# Substitutions in a minibinder against a YlbF/YmcA protein

The target was a *Pseudobutyrivibrio* protein annotated as control of competence regulator ComK, YlbF/YmcA, and the sequence used may be a single domain of it. The site was a mostly helical surface bearing methionines, tryptophans and aliphatic residues alongside polar and charged ones.

Target sequence: MDKLKLEELYSKMMQLHERAEIVFSQDGVPSMMKNEFKNKVSQYNEMYENCETMKLMTSKQETIDNLLNQQAEILNVRINWELGWVKTVLEHISNK

Starting binder, 63 residues: SEKVIKKSKKTLDEKTKIREDMIKELEEKGGDDPLAQFHIDDLKNEIAFDKATFKILVKLANA

Computed backbone of the complex, before any changes:
């Protein structure tokens, strides 16, 4: 797994957060969930920045490739979880 | 480099405790809320994501 695949996952997460912003802007969403969404975006941004900074701190290409693979695995799991979470909130707002 | 890791670990431990306390509160008070379990699962996943990110930081520092 390499740079291209990780960039695709970064783009997928950005699209998810953009779409989720629409959901969490609705008046029917409890404030706790709005705050939790903001926290998810902030934590993702921290993860992104830390990993990009760490890539600059090491000179070993094999280590960078291994960490990109691990970051991609973590990001893929996070994306799938956040998709399900957003879907659950949408269903809650749409029902009743 | 070691100071960055120590600060990052301290921050991780503090965030984890906050989230674990929120989980306990939801388990005690959230029985009627249909979203309580989703909130609990989300907090557990955020703890796991932060720990995984810290492991990546440690691996970079040891490289």
């Amino acid at each position: 797994m390499d740079k291209l695949k990780l960039e695709e996952l970064y783009s997928k997460m950005m699209q998810l957060h953009e779409r989720a912003e629409i959901v969490f802007s609705q008046d029917g969403v409890p404030s706790m969930m709005k705050n939790e969404f903001k926290n998810k975006v902030s934590q993702y941004n921290e993860m992104y920045e830390n990993c990009e900074t760490m890539k600059l701190m090491t000179s070993k290409q094999e280590t960078i490739d291994n960490l990109l693979n691990q970051q991609a695995e973590i990001l893929n799991v996070r994306i799938n979880w956040e998709l399900g979470w957003v879907k659950t909130v949408l269903e809650h707002i749409s029902n009743k | 480099s070691e100071k960055v890791i120590k600060k990052s670990k301290k921050t991780l431990d503090e965030k984890t405790k906050i989230r674990e306390d929120m989980i306990k509160e939801l388990e005690e008070k959230g029985g009627d809320d249909p979203l309580a379990q989703f909130h609990i699962d989300d907090l557990k996943n955020e703890i796991a994501f932060d720990k995984a990110t810290f492991k990546i930081l440690v691996k970079l520092a040891n490289a």

All structures and effects came from computational prediction, with nothing measured in a laboratory. Each mutant was built on and compared with the baseline, the best design up to that point, and its substitutions were carried forward only where stated.

## 1. R19E and D41V

Binder Arg19, in helix 1, hydrogen-bonded to target Gln43, and binder Asp41, in helix 2, lay against target Trp81. The double substitution was predicted to impair binding. No reliable complex was modelled, and the two effects could not be separated.

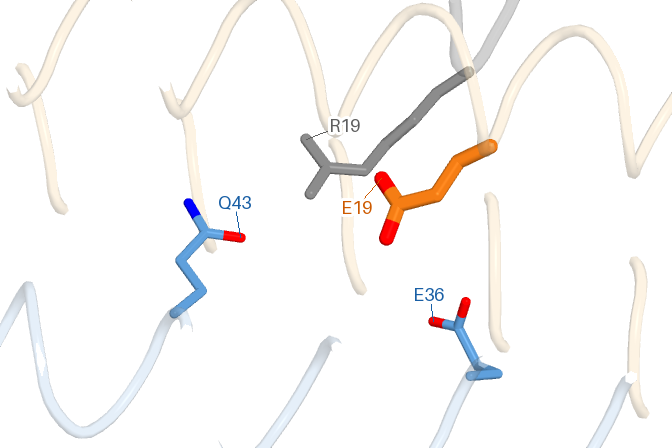
R19E with target Glu36 and Gln43, the old side chain in gray, the new one in orange and target residues in blue. Here and below, any dashes link polar atoms that lie close in one sampled model; some don't hold up in repeat predictions, and the text doesn't count them.

## 2. L57I

Leu57, in binder helix 2, rested on target Met54. Isoleucine was predicted to be neutral. It kept that contact, suggesting that either branched hydrocarbon suited the flexible methionine.

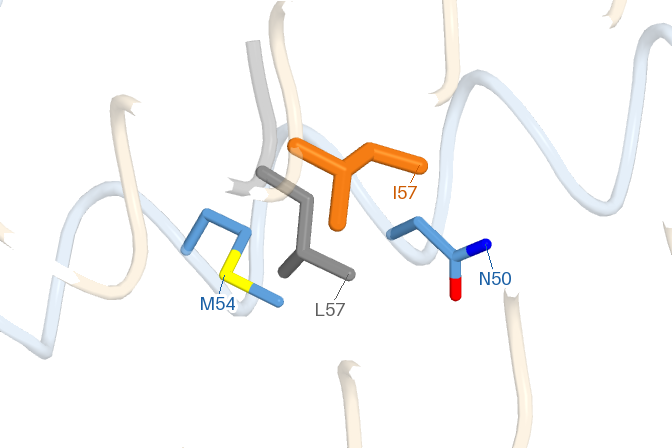
L57I with target Asn50 and Met54.

## 3. L60E

Near the end of helix 2, binder Leu60 contacted target Met54 and Leu67. Predicted affinity fell with glutamate. The mutant could not be placed with confidence, plausibly because burying a charge against these nonpolar residues was costly.

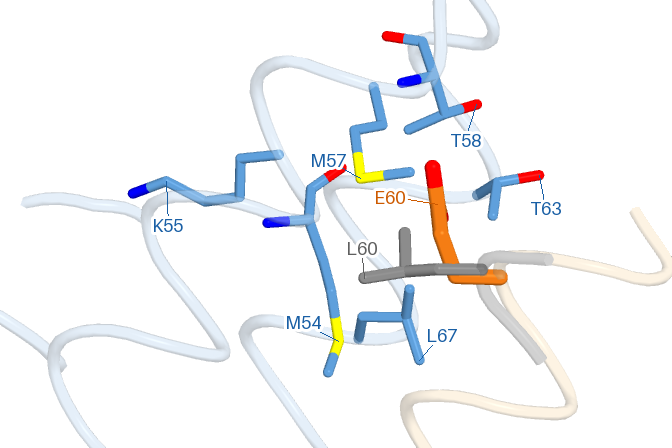
L60E laid onto the earlier design's pose, with target residues including Met54, Thr58 and Leu67.

## 4. F49K

Binder Phe49, midway along helix 2, lay against target Val77 and Arg78. The lysine mutant was a poorer predicted binder. It yielded no dependable pose, perhaps because it removed a broad packing surface and brought a positive charge near the arginine.

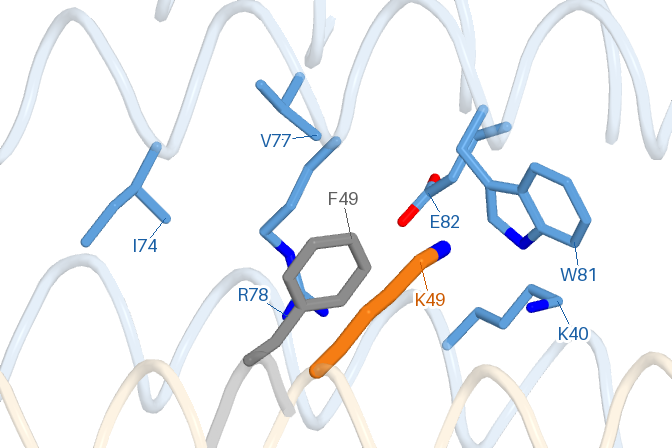
F49K with target residues including Ile74, Val77 and Arg78.

## 5. E46D

Binder Glu46, in helix 2, formed salt bridges with target Lys40 and Arg78 but sat near the like-charged target Glu82. Aspartate was predicted to be beneficial, and E46D entered the baseline.

Asp46 packed against target Lys40 and kept that bridge, but lost the one to Arg78 and lay near both Glu36 and Glu82. Elsewhere, binder Leu26, Pro34 and Leu35 gained contacts with target Met32, His92 and Pro30, respectively. The local charges did not explain the gain, though a shorter side chain may have let the binder settle better.

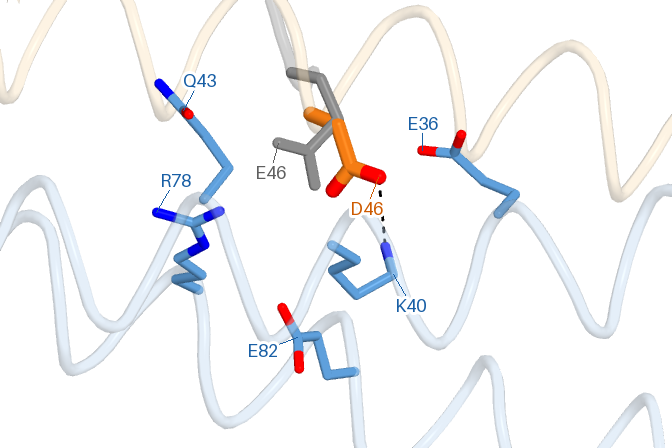
E46D with target Glu36, Lys40, Gln43, Arg78 and Glu82.

## 6. N45H and T53N

In helix 2, binder Asn45 touched target Trp81, while binder Thr53 contacted target Met47 and Tyr48, hydrogen-bonding to the latter. Predicted affinity rose sharply, and both substitutions were kept.

His45 stayed on target Trp81, and Asn53 retained target Met47 while hydrogen-bonding to Gln71. Binder Lys15 also gained a salt bridge to target Glu46, and binder Asp42 a hydrogen bond to target Trp85. The histidine ring may have suited the tryptophan, and the asparagine amide the glutamine, but neither substitution could be credited alone.

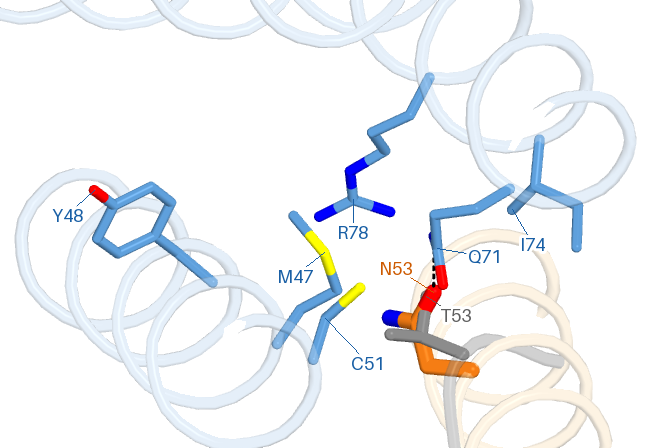
T53N with target residues including Met47, Tyr48 and Gln71.

## 7. F49N

Binder Phe49 now sat among target Gln43, Met47, Ile74 and Arg78. Asparagine was predicted to be strongly deleterious. It touched and hydrogen-bonded to Arg78 but lost the other partners. As with lysine, a polar side chain apparently could not replace the large nonpolar ring.

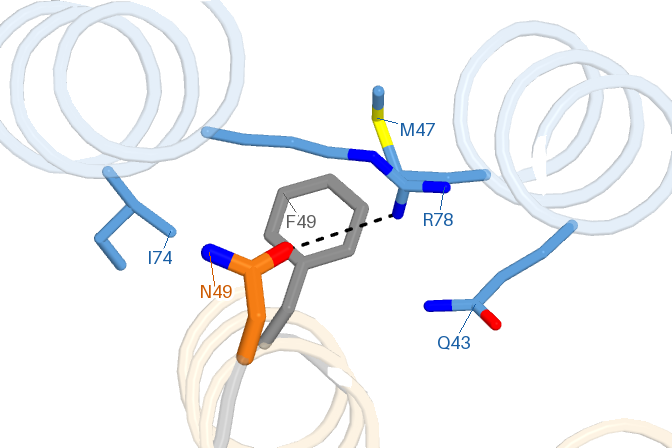
F49N with target Gln43, Met47, Ile74 and Arg78.

## 8. D42M

Binder Asp42, in helix 2, formed a salt bridge with target Lys40 and hydrogen bonds with target Trp81 and Trp85. Methionine was predicted to impair binding severely. No trustworthy pose emerged, probably because methionine could not replace a carboxylate that paired with both the lysine charge and the indole NH groups.

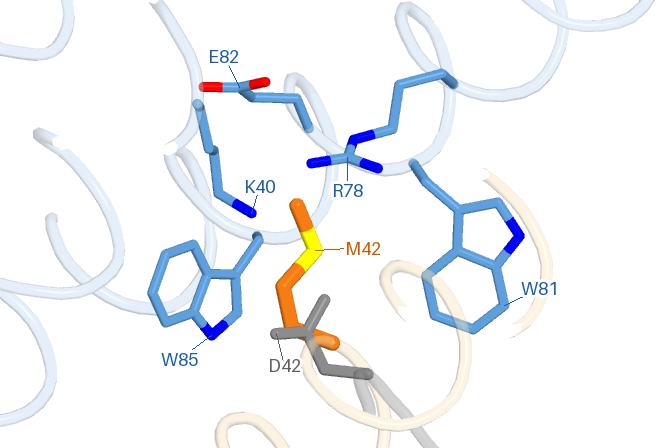
D42M with target residues including Lys40, Trp81 and Trp85.

## 9. F38S

Early in helix 2, binder Phe38 covered target Trp85, Thr88 and Val89. Serine gave a much poorer predicted binder. It reached only Thr88, and binder Asp42 lost its hydrogen bonds to the target tryptophans. The ring likely both buried this patch and steadied the neighboring polar contacts.

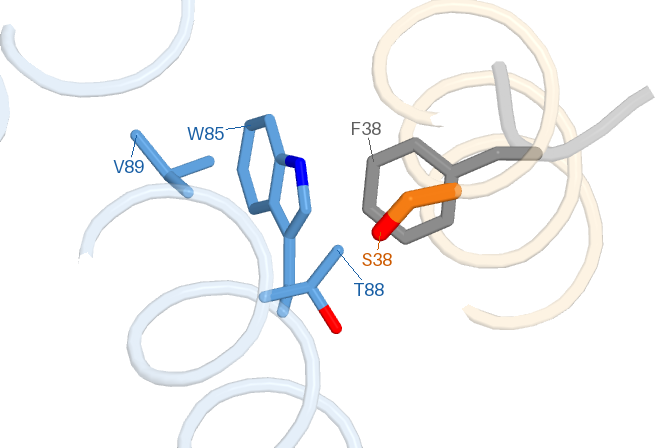
F38S with target Trp85, Thr88 and Val89.

## 10. R19K

In this baseline, binder Arg19 only grazed target Gln43. Predicted affinity fell steeply with lysine, which made no persistent target contact. Binder Lys15 lost its bridge to target Glu46, and binder Asp42 its hydrogen bonds to target Trp81 and Trp85. Positive charge alone seemed insufficient, although the arginine's marginal contact did not explain so large an effect.

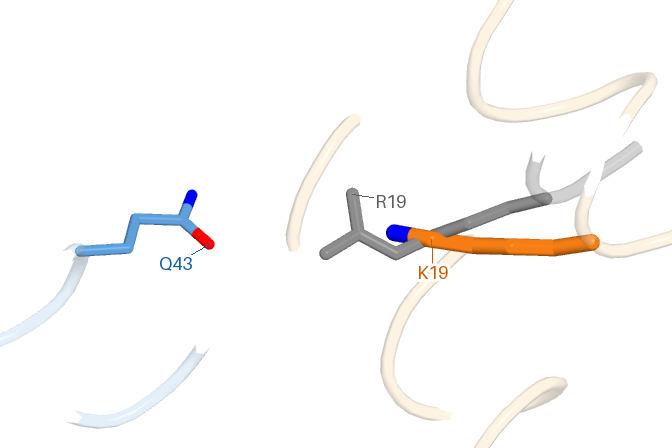
R19K with target Gln43.

## 11. R19L

Leucine next replaced the same binder arginine, at the fringe of target Gln43. This was predicted to be highly deleterious. Leu19 found no stable partner, and the links from binder Lys15 to target Glu46 and from binder Asp42 to the Trp85 NH again disappeared. Arginine may have helped position the binder indirectly.

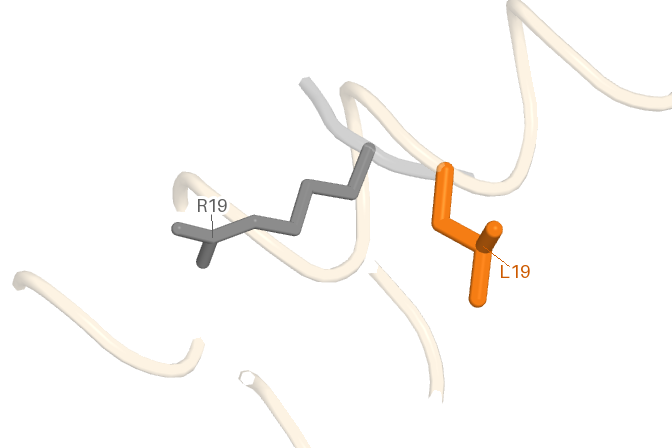
R19L, with the old binder laid onto the new pose and no target residue near enough to draw.

## 12. H39M

Binder His39, in helix 2, made only glancing contact with target Glu36. With methionine, predicted binding was far weaker. Met39 lay against target Met32 and Met33, but binder Lys15 lost its salt bridge and binder Asn53 its hydrogen bond to target Gln71. The new nonpolar packing may have come at the expense of the fit elsewhere.

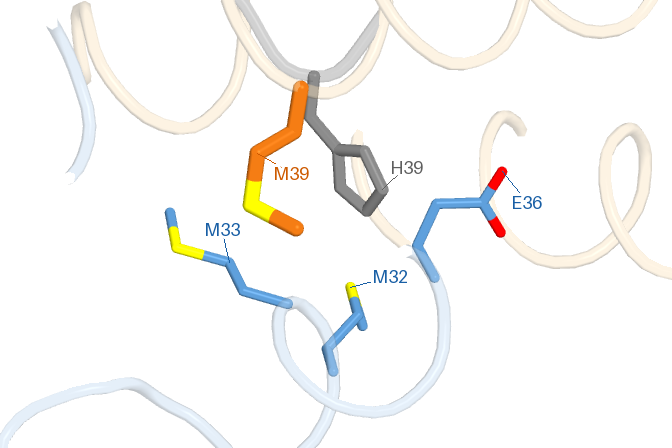
H39M with target Met32, Met33 and Glu36.

## 13. D46S

Binder Asp46 by now formed salt bridges with target Lys40 and Arg78 and a backbone hydrogen bond with target Gln43. Serine was predicted to improve binding, and this mutant became the baseline.

Ser46 kept the backbone bond and exchanged the bridges for hydrogen bonds to target Gln43 and Arg78, while binder Asp41 gained contact with target Trp81. A small, neutral hydroxyl plausibly suited a pocket lined by both charges, continuing the trend toward shorter side chains here.

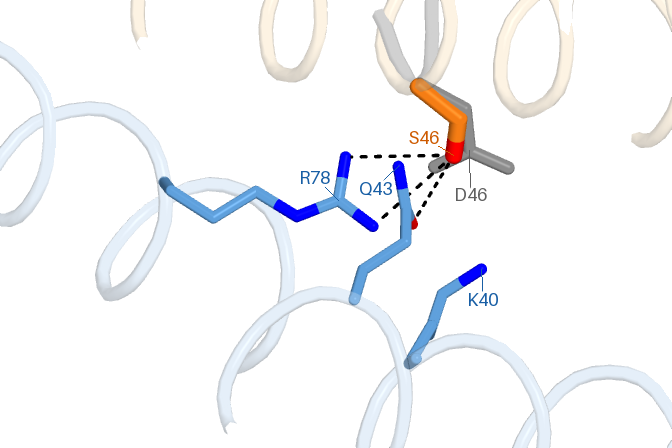
D46S with target Lys40, Gln43 and Arg78.

## 14. D50H

Binder Asp50, in helix 2, touched and hydrogen-bonded to target Gln43. Histidine was predicted to be deleterious. It preserved both interactions, but binder Lys15 lost its salt bridge and binder Asp42 its hydrogen bond to target Trp81. The added bulk or lost charge may have disturbed the wider interface.

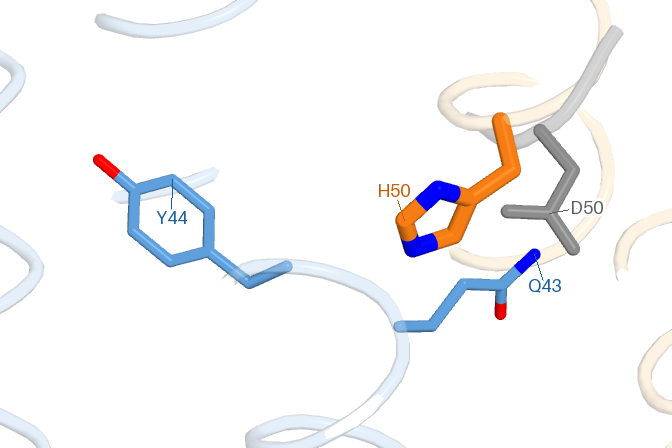
D50H with target Gln43 and Tyr44.

## 15. I56K

Binder Ile56, in helix 2, nestled against target Gln70, Gln71 and Ile74. The lysine mutant was a far poorer predicted binder. Lys56 merely brushed target Gln70 and Glu73, and the binder shifted on the target. Compact nonpolar packing apparently mattered more than a possible charge pair.

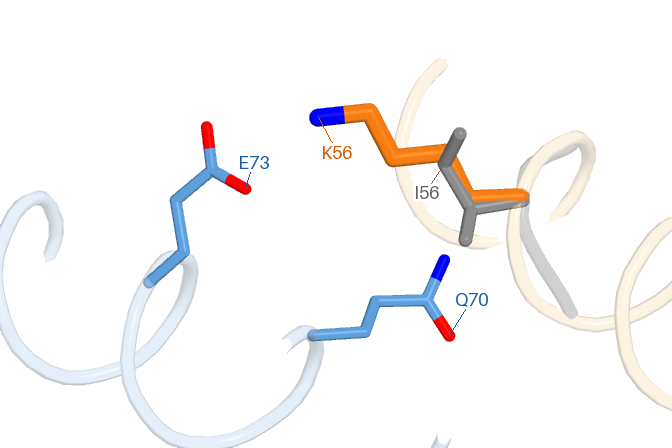
I56K, with the old binder laid onto the new pose, beside target Gln70 and Glu73.

## 16. D50F

Phenylalanine replaced binder Asp50, a hydrogen-bond partner of target Gln43. A large fall in predicted affinity followed. The ring lay against target Gln43 and Tyr44 without that bond, and the same Lys15 and Asp42 interactions were lost from the binder as with histidine. Both results suggested a preference for a small or acidic residue.

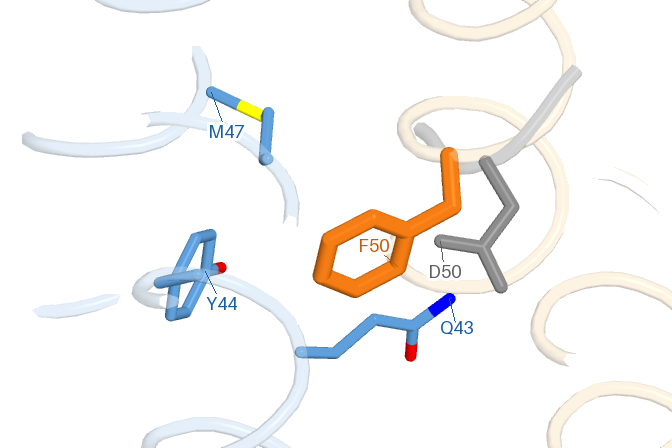
D50F with target Gln43, Tyr44 and Met47.

## 17. S8N

Binder Ser8, in helix 1, scarcely reached target Asn50. Asparagine was predicted to impair binding greatly. It gained a hydrogen bond to Asn50, while binder His45 lost one to target Arg78. That exchange did not readily account for the size of the loss.

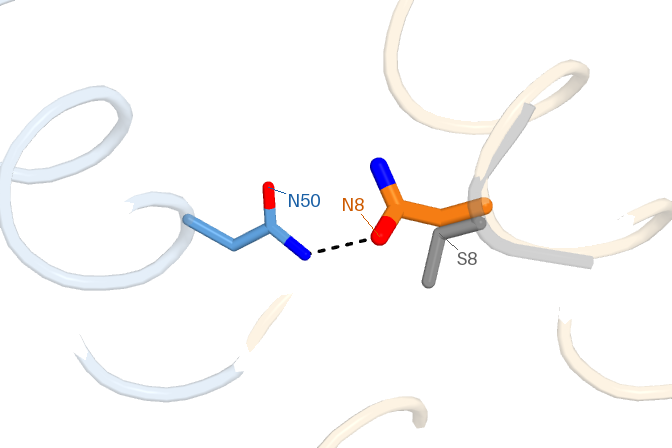
S8N with target Asn50.

## 18. L60F

Binder Leu60 contacted target Met54 and Leu67 and made a backbone hydrogen bond with target Thr58. Phenylalanine lowered predicted affinity. It touched the same residues but lacked the hydrogen bond. Together with L60E, this suggested that the position needed leucine's shape as well as its nonpolar character.

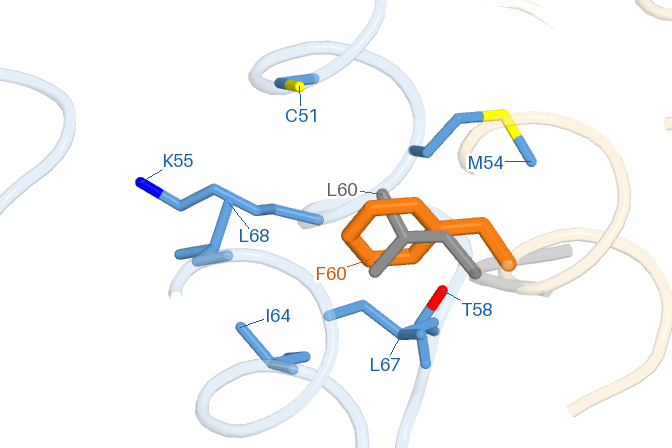
L60F with target residues including Met54, Thr58 and Leu67.

## The best design and what the predictions favored

Mutant 13 was the best design and a far better predicted binder than the start. It carried N45H, T53N and E46S, the last reached by way of aspartate, and its interface was modelled with confidence.

Final sequence: SEKVIKKSKKTLDEKTKIREDMIKELEEKGGDDPLAQFHIDDLKHSIAFDKANFKILVKLANA

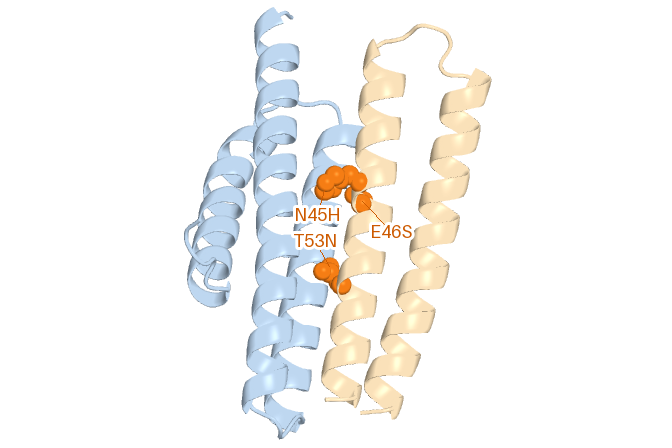
The whole final complex, with the target in pale blue, the binder in pale orange and side chains that differ from the start as orange spheres.

The predictions favored an interface carried by binder helix 2, with nonpolar anchors along its length. Aromatic Phe38 covered target Trp85, Thr88 and Val89, and Phe49 lay among target Gln43, Met47, Ile74 and Arg78. Aliphatic Ile56 met target Ile74, and Leu60 met target Met54 and Leu67. Binder position 57 accepted leucine or isoleucine.

Between these anchors, compact polar side chains were favored on the binder: aspartate at 42 facing target Lys40 and Trp81, serine at 46 facing Gln43 and Arg78, and aspartate at 50 facing Gln43. His45 and Asn53 were supported only as a pair. Binder Ser8, Arg19 and His39 were best left alone despite their light contacts when tested, and the salt bridge from binder Lys15 to target Glu46 vanished in many poorer mutants, though it was never tested directly.

The predictions argued against polar or charged residues at the anchors, a nonpolar replacement for Asp42, and rings at binder positions 50 and 60. They also disfavored substitutions that added a local contact while giving up several established polar interactions elsewhere.